The starting design was a 124-residue nanobody modelled against a short subunit dehydrogenase from Hyphomicrobiales. It sat on a strand of the target, with CDR3 running alongside the strand and reaching the neighbouring helices, and with CDR1 touching the same strand. Every structure and binding outcome described here is a prediction from a computed interface, and none was measured.

The target sequence was: MIKDKVIIITGASSGIGEATAKQLASKGGKVVLGARRIDKLKQISEDIVAAGGQAVYQELDVTNPAHSKAIAALAQESFGRVDAIFLMPASCRHRRFRPLR

The starting binder sequence was: EVQLVESGGGLVRAGGSLRLSCAASLRTSDFYQARFGWFRQDPGKEREFVAAINWFTNRTSYPDSVKGRFTISKDNARNAVYLQMNNLKPEDTAVYYCAVRDGSRVDPDYYEYWGQGTQVTVSS

Predicted starting complex, target first:
Amino acid sequence: MIKDKVIIITGASSGIGEATAKQLASKGGKVVLGARRIDKLKQISEDIVAAGGQAVYQELDVTNPAHSKAIAALAQESFGRVDAIFLMPASCRHRRFRPLR
Amino acid sequence: EVQLVESGGGLVRAGGSLRLSCAASLRTSDFYQARFGWFRQDPGKEREFVAAINWFTNRTSYPDSVKGRFTISKDNARNAVYLQMNNLKPEDTAVYYCAVRDGSRVDPDYYEYWGQGTQVTVSS
Repeated sequence: MIKDKVIIITGASSGIGEATAKQLASKGGKVVLGARRIDKLKQISEDIVAAGGQAVYQELDVTNPAHSKAIAALAQESFGRVDAIFLMPASCRHRRFRPLR
Repeated sequence: EVQLVESGGGLVRAGGSLRLSCAASLRTSDFYQARFGWFRQDPGKEREFVAAINWFTNRTSYPDSVKGRFTISKDNARNAVYLQMNNLKPEDTAVYYCAVRDGSRVDPDYYEYWGQGTQVTVSS
């Protein structure tokens, strides 16, 4: 049951991350969006809120532990809890070497 | 897009009280994760955090230097944030600034919009 659960989504500006965030929000989830592109995060958050959902966002570089601590703090301040973290791929571009996420 | 105007500063004797006001043009669609802060600064010194309130949850925070003496609050109808300052001391003398952040940046001291400031002077 997703309703009222607080979910942090990394890589939220990707196509998969955005779709996941919107789906969870449509089911009553409270989504906390993290990615490097703040402008994309803001747009996704506005779309979710316009559809009646709940979202907040923050810049997130998953390789930086300070960023992970900060987005957890944002979730606490905004929604009072953290129930889950969804780790989405940061990039969909083809490369010879890709980090696993 | 967000405008902040402080008022309520002035001269007050030690032990006295002042209430600062910050009129904001913030709308839910503009800053739906808004957090307001009060800061203060003396010339030649670093800016000091004084108080913060989360607009939607009403969670507040204060540094030890003002805890128990200062109270931040808000008024939804007037779109305003207040700082009640009690038991004022000469070391509270400073320019006080209202600021707002949307939390999009990791740096906890980053506030996107700032007011012009209001002078508070506490005489012995």

Residues are numbered sequentially along each chain, without an antibody numbering scheme. In CDR3, the backbone of binder G103 hydrogen-bonded to target Q58, and those of binder S104 and V106 to target E59. Binder D102 formed a hydrogen bond with target Y57, and binder R105 lay against target I38. From CDR1, Q33 rested on target V56 and Y57 and bonded to the backbone of the latter. Each mutant was made from, and compared with, the best design so far, termed the reference.

The predicted outcome of Q33L/N54L was a large loss of affinity. Leucine at binder position 33 could not form a side-chain hydrogen bond to the target strand, while N54 in CDR2 had only grazed target E77. Placing hydrocarbon near these polar groups may have been costly, but the mutant could not be positioned reliably on the target, and the two replacements could not be judged separately.

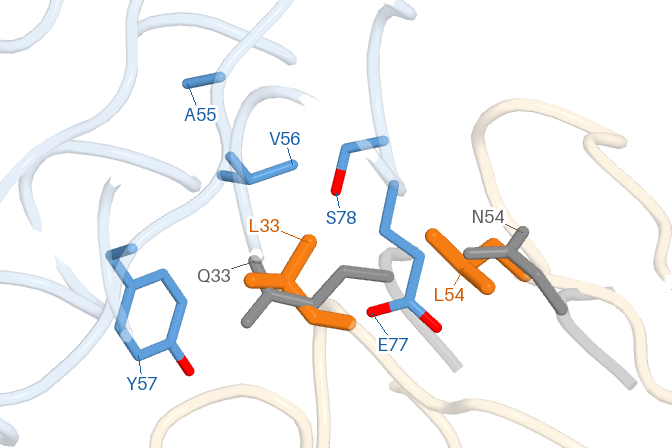
The Q33L/N54L replacements near target V56, Y57, E77 and S78, with old side chains in gray, new ones in orange and target residues in blue. Each close-up shows one of several predicted models, with close polar atoms joined by dashes; the discussion ignores those that don't recur across predictions.

Q33N/F56I/V106P was predicted to help binding, and this mutant became the reference. The shorter N33 still touched target V56 but no longer reached target Y57, and binder position 56 had no stable partner before or after. P106 stayed against target Q58, E59 and H67, giving up target A70 and the backbone bond to E59, as might be expected of a residue with no amide hydrogen. The D102 hydrogen bond and the contact of R105 with target I38 also disappeared. In exchange, CDR2 engaged the end of a helix, with binder T57 meeting target S78 and F79 and binder R59 meeting S78. Proline may have stiffened CDR3, but the gain could be assigned only to the three replacements together.

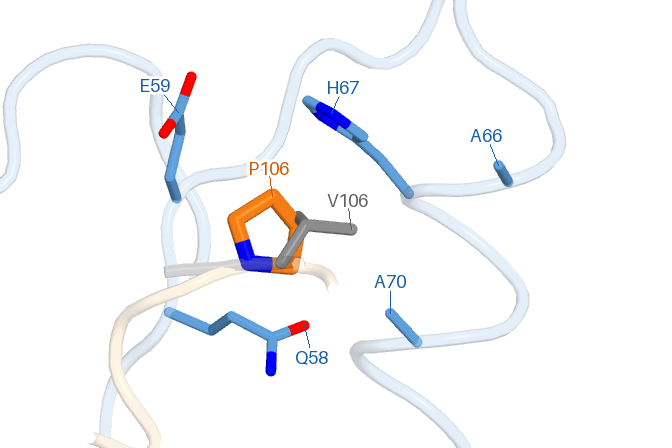
The V106P replacement beside target Q58, E59, H67 and A70.

With Y32I/R105S, the binder's modelled grip loosened greatly. Binder Y32 had lain on target S45 and Y57, whereas isoleucine met target E46 and V49. Serine at 105 kept the backbone bond to target Q58 that arginine made in the reference. Elsewhere, binder R101 lost its salt bridge with target E77, and binder N33 and P108 left target V56 and A70, respectively, which suggested a disturbance extending beyond the replaced sites.

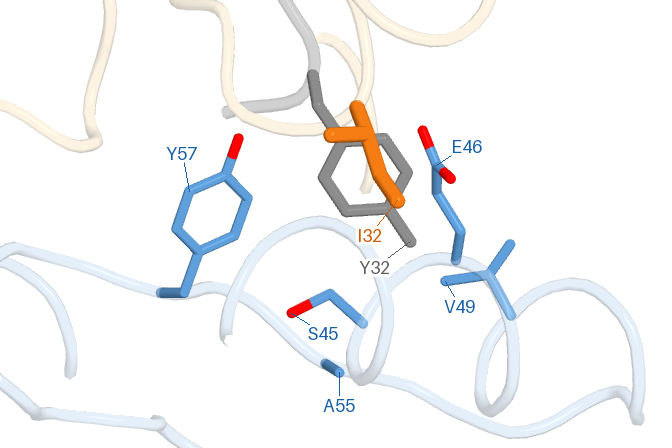
The Y32I replacement with target S45, E46, V49 and Y57.

For N54I alone, the prediction was a loss of affinity. The binder's asparagine had hydrogen-bonded to target S78, while isoleucine simply rested against target E77 and S78. Binder R59 gained a bond to the E77 backbone, but binder R35 no longer lay against that glutamate. In this background, nonpolar contact was apparently a poor exchange for the interactions given up.

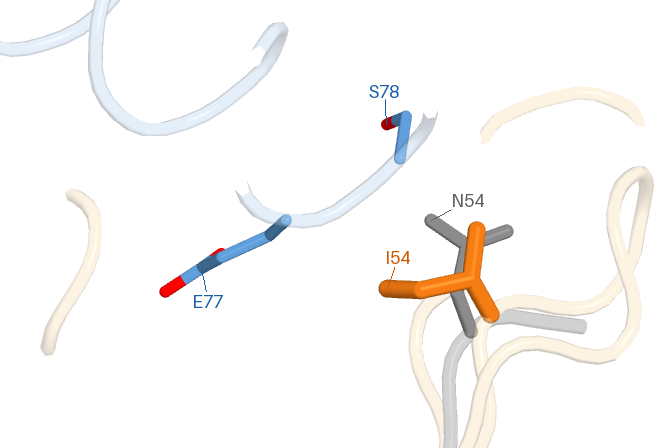
The N54I replacement next to target E77 and S78.

Y32I/T57S was computed to be roughly neutral for binding, and the reference was kept. Isoleucine this time preserved the tyrosine's contacts with target S45 and Y57 and added target E46. Binder S57, like threonine, bonded to the backbone of target S78 and touched target F79, so the methyl group appeared dispensable. Tolerance of Y32I here cast suspicion on R105S in the earlier pair, although that replacement was never examined alone.

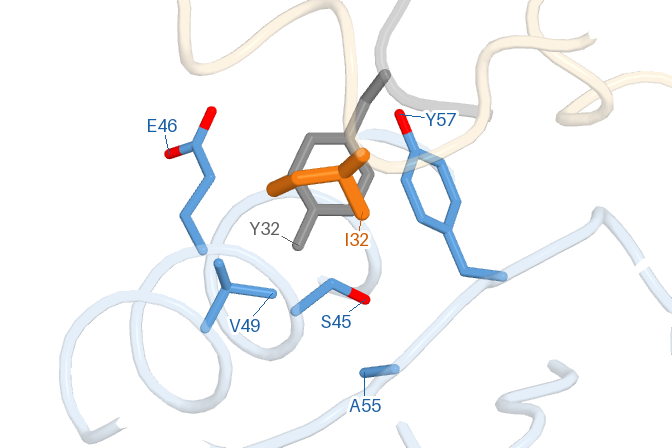
The Y32I replacement among target S45, E46, V49, A55 and Y57.

When the binder was altered by R35S/S104R, its predicted hold became far weaker, and no dependable bound arrangement emerged. Binder R35 had formed a salt bridge with target E77, which serine could not supply. Binder S104 had lain on target Y57 while pairing backbone to backbone with target E59, and an arginine may have been too bulky for so close an approach. Either replacement could have accounted for the loss.

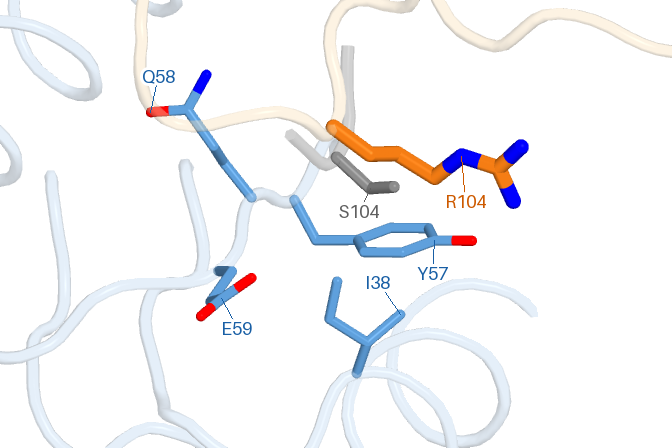
The S104R replacement with target I38, Y57, Q58 and E59.

G103L gave a predicted gain of affinity and was carried into the reference. Glycine had offered only a backbone hydrogen bond to target Q58. Leucine retained that bond and also reached L74 on a target helix. Contact between the two leucines probably buried nonpolar surface that glycine had left uncovered, and this seemed to outweigh the loss of the contacts that binder N33 and P108 had made with target V56 and A70.

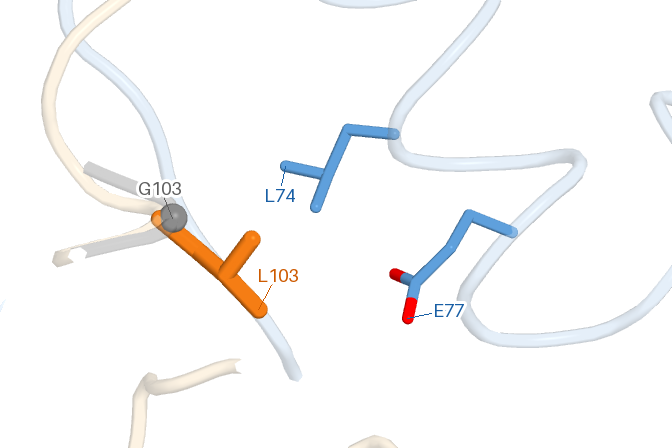
The G103L replacement near target L74 and E77.

For this binder, Y32R/R101K/P106E was predicted to hinder binding. Binder Y32 had bonded to target S45 and lain against target E46 and Y57, but arginine found no lasting partner. Neither did K101, although the arginine it replaced had only brushed target Q58 in this reference. E106 kept the proline's contact with target H67, lost that with Q58, and brought a negative charge close to target E59. Both charge repulsion and the loss of the tyrosine contacts were plausible causes.

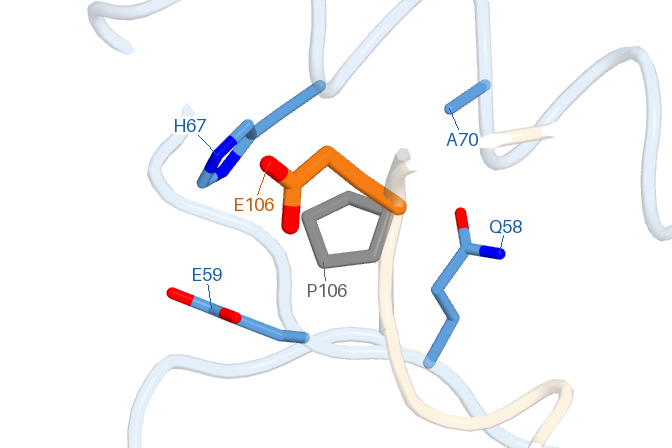
The P106E replacement beside target Q58, E59, H67 and A70.

The combination N54I/T57S tightened the modelled grip and became the reference. Binder I54 exchanged the asparagine's hydrogen bonds to target E77 and S78 for packing against the same residues, while binder S57 kept the bond to the S78 backbone and the contact with target F79. Between them, binder I56 now settled on target V49 and F79, a nonpolar pair well suited to isoleucine. N54I had been unfavourable alone, and T57S had been part of a neutral pair. Their benefit therefore seemed to depend on each other or on the newly present L103, perhaps through a different seating of CDR2.

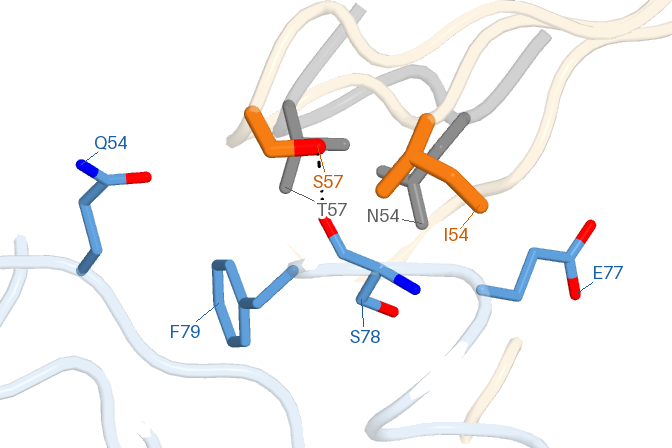
The N54I/T57S replacements with target Q54, E77, S78 and F79.

The computed outcome of Y32Q was essentially no change in affinity, and tyrosine was retained. In this reference, binder Y32 lay only against target V49, and glutamine did the same. The aromatic ring was apparently not required for that contact.

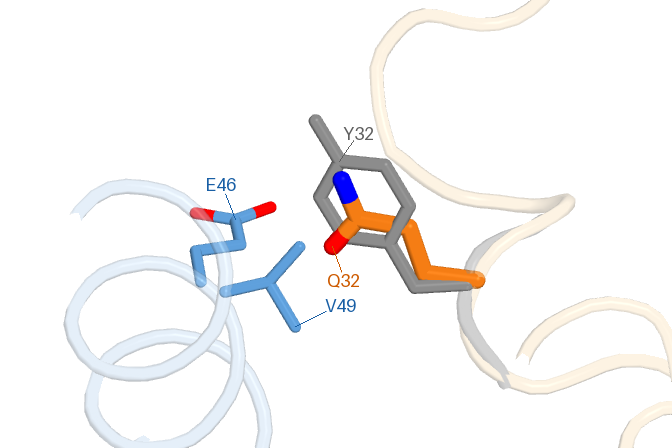
The Y32Q replacement near target E46 and V49.

F31L/I54T was predicted to aid binding, and both replacements entered the reference. Binder position 31 made no persistent target contact as either residue. Binder T54 stayed on target S78 but no longer lay against target E77, which now formed a salt bridge with binder R101. Binder R59 moved its hydrogen bond from the backbone of target E77 to that of Q76, and binder P106 regained target E59. The smaller, more polar threonine may have left E77 freer to pair with arginine, although an indirect contribution from L31 could not be excluded.

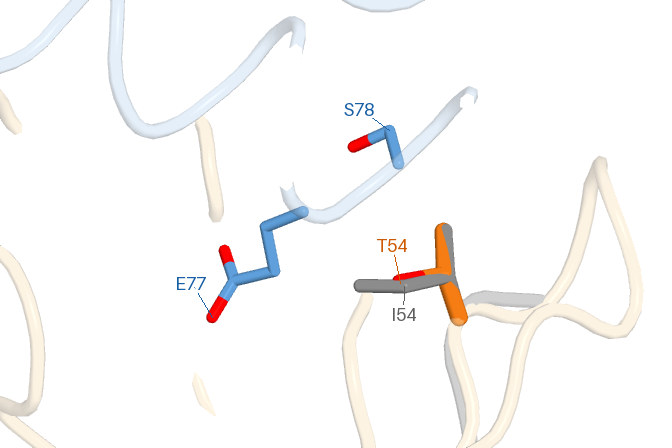
The I54T replacement next to target E77 and S78.

After Y32W/I56S/R105Y, the predicted grip was much looser. Binder W32 kept target V49 and added a bond to the backbone of target A55, while binder Y105 kept the backbone bond to target Q58 and reached target I38. Binder S56, however, gave up the isoleucine's contacts with target V49 and F79 and only skimmed the strand, and binder S29 lost its packing against target E46. Removal of the hydrophobic side chain at 56 was a likely cause, though not an isolated one, and the new aromatic contacts did not rescue the mutant.

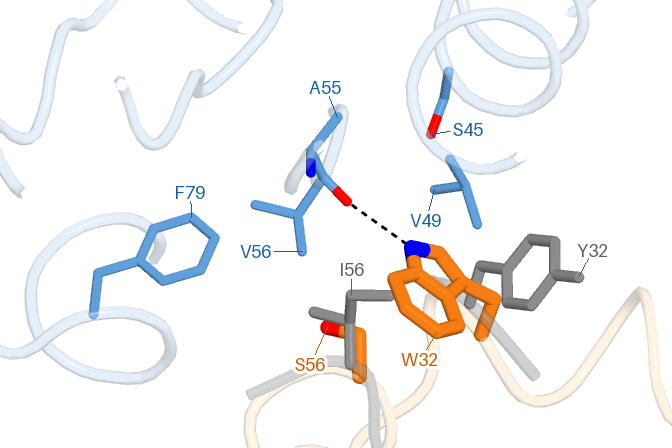
The Y32W/I56S replacements among target S45, V49, A55, V56 and F79.

N33W produced a predicted loss of affinity. In the reference, binder N33 lay on target Y57 and bonded to its backbone. Tryptophan spread over target S45, E46, V56 and Y57 and bonded instead to the backbone of target A55. At the same time, binder I56 came away from target V49 and F79, and binder S29 from target E46. The large ring seemed to win its own contacts by displacing more useful ones.

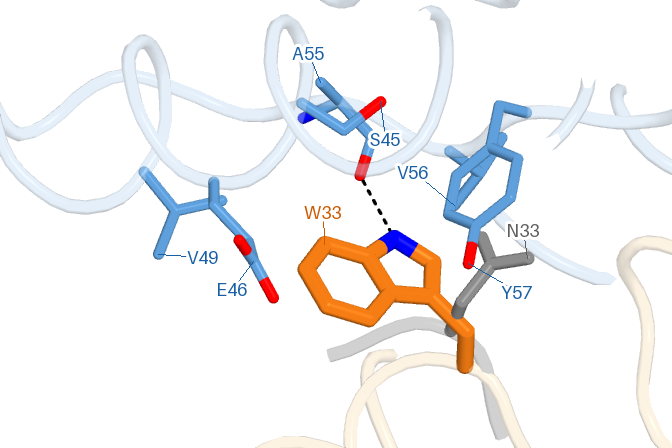
The N33W replacement with target S45, E46, A55, V56 and Y57.

Y32M/T54H was computed to hinder binding severely. Methionine preserved the tyrosine's contact with target V49, and histidine remained on target S78 while adding a hydrogen bond to it. Binder R59, however, lost both its bond to the backbone of target Q76 and its contact with target G80. These changes pointed to CDR2 as the more likely source of the penalty.

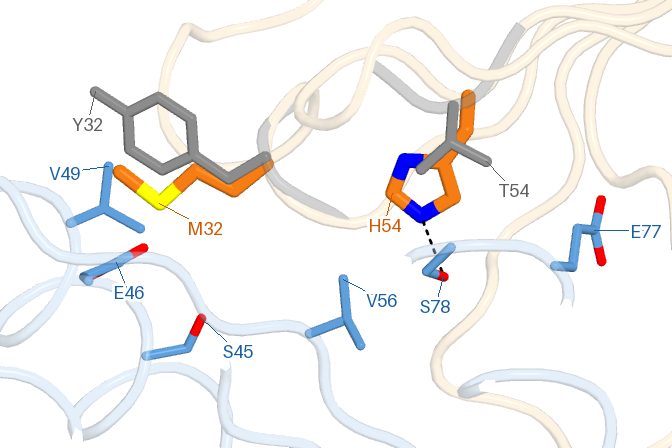
The Y32M/T54H replacements with target E46, V49, E77 and S78.

With T54H alone, the modelled hold was again far weaker, showing that this replacement was sufficient for a large loss. Histidine pressed against target E77 as well as S78. Along CDR2, I56 lost target V49, S57 lost target F79, and R59 lost its bond to target Q76, while binder D30 came near the like-charged target E46. The ring probably took up more room than was available with the loop closely seated.

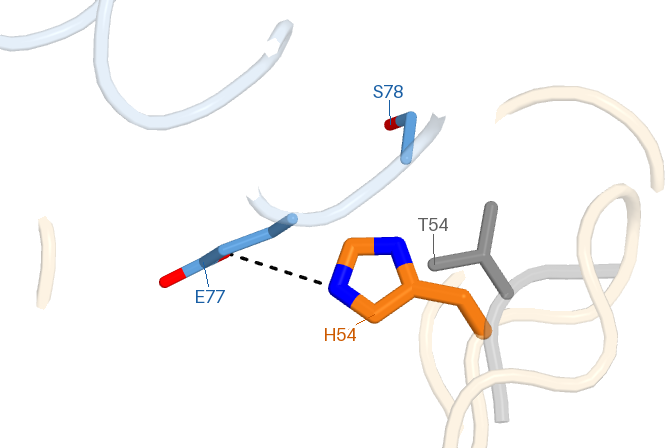
The T54H replacement beside target E77 and S78.

For T54Q, the predicted outcome was a loss of affinity, less severe than with histidine. Glutamine kept the threonine's contact with target S78 and added a hydrogen bond, yet binder I56 again left target V49, binder R59 left target Q76 and G80, and binder D30 approached target E46. A longer side chain here thus appeared to unsettle its neighbours even when it was polar and found a partner.

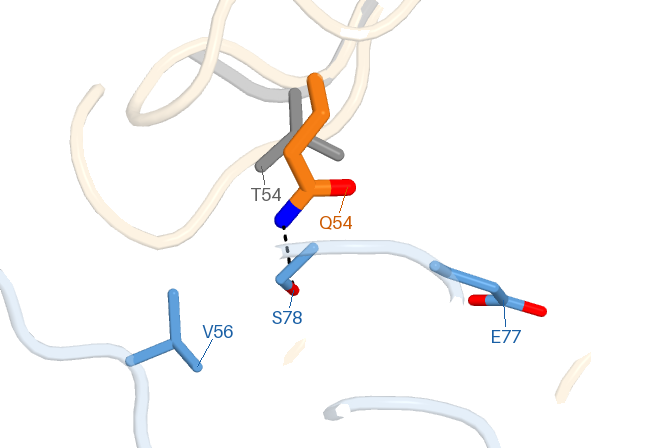
The T54Q replacement near target V56, E77 and S78.

R35Y/R101E was predicted to impair binding greatly. Both binder arginines had addressed target E77, R35 by lying against it and R101 through a salt bridge. Tyrosine scarcely reached it, and E101 had no consistent target contact. Binder I56 and R59 also lost some of their partners, and a new salt bridge between binder R27 and target E46 did not compensate. Removing two positive charges and adding a negative one near E77 was the simplest explanation, although the share of each replacement was unknown.

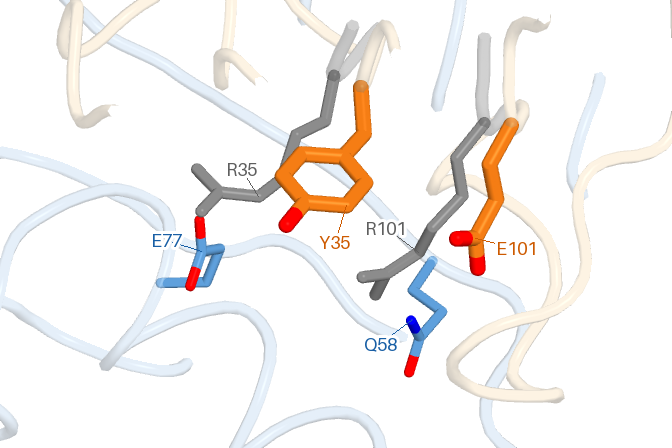
The R35Y/R101E replacements with target Q58 and E77.

The best design overall was therefore the reference established by F31L/I54T. It differed from the start by F31L/Q33N/N54T/F56I/T57S/G103L/V106P, was predicted to bind far better, and had a confidently modelled interface.

Its sequence was: EVQLVESGGGLVRAGGSLRLSCAASLRTSDLYNARFGWFRQDPGKEREFVAAITWISNRTSYPDSVKGRFTISKDNARNAVYLQMNNLKPEDTAVYYCAVRDLSRPDPDYYEYWGQGTQVTVSS

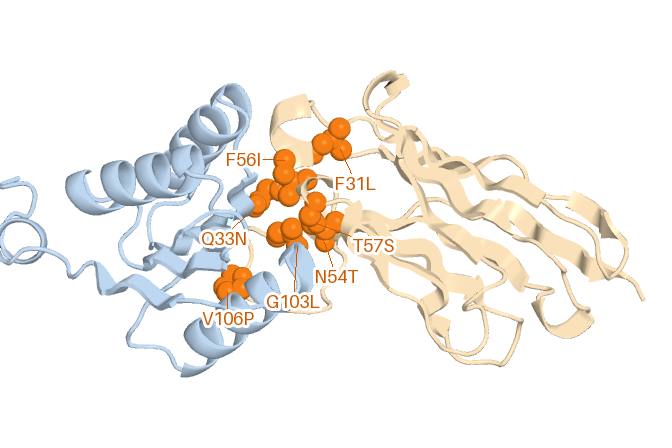
The whole final complex, with the target in pale blue, the binder in pale orange and the side chains that differ from the start as orange spheres.

Taken together, the predictions favoured a binder that followed the target strand at Y57 to E59 while covering the helix end at E77 to F79. The strand was held by backbone hydrogen bonds from binder positions 103 to 105, with a leucine at 103 reaching target L74, the only gain traced to a single replacement. The preferred design also had a small serine at 104, a proline at 106 against target H67, and a compact asparagine at 33 bonded to the strand. In CDR2, the predictions favoured a small residue such as threonine at 54, a hydrophobic one at 56 for target V49 and F79, a small hydroxyl-bearing one at 57 for the backbone of target S78, and arginine at 59 across the helix end. Arginines at binder positions 35 and 101 complemented target E77, and binder S29 and D30 made polar contacts with target E46 and K42, whereas position 32 tolerated glutamine in place of tyrosine.

The predictions disfavoured histidine or glutamine at binder position 54 and tryptophan at 33. On the weaker evidence of combined replacements, they also argued against acidic residues facing target E59 or E77, serine at binder position 56, bulk at 104, and removal of the arginine at 35 or 105. Above all, they gave no advantage to a new local contact that came at the cost of the fit of CDR2 against the target.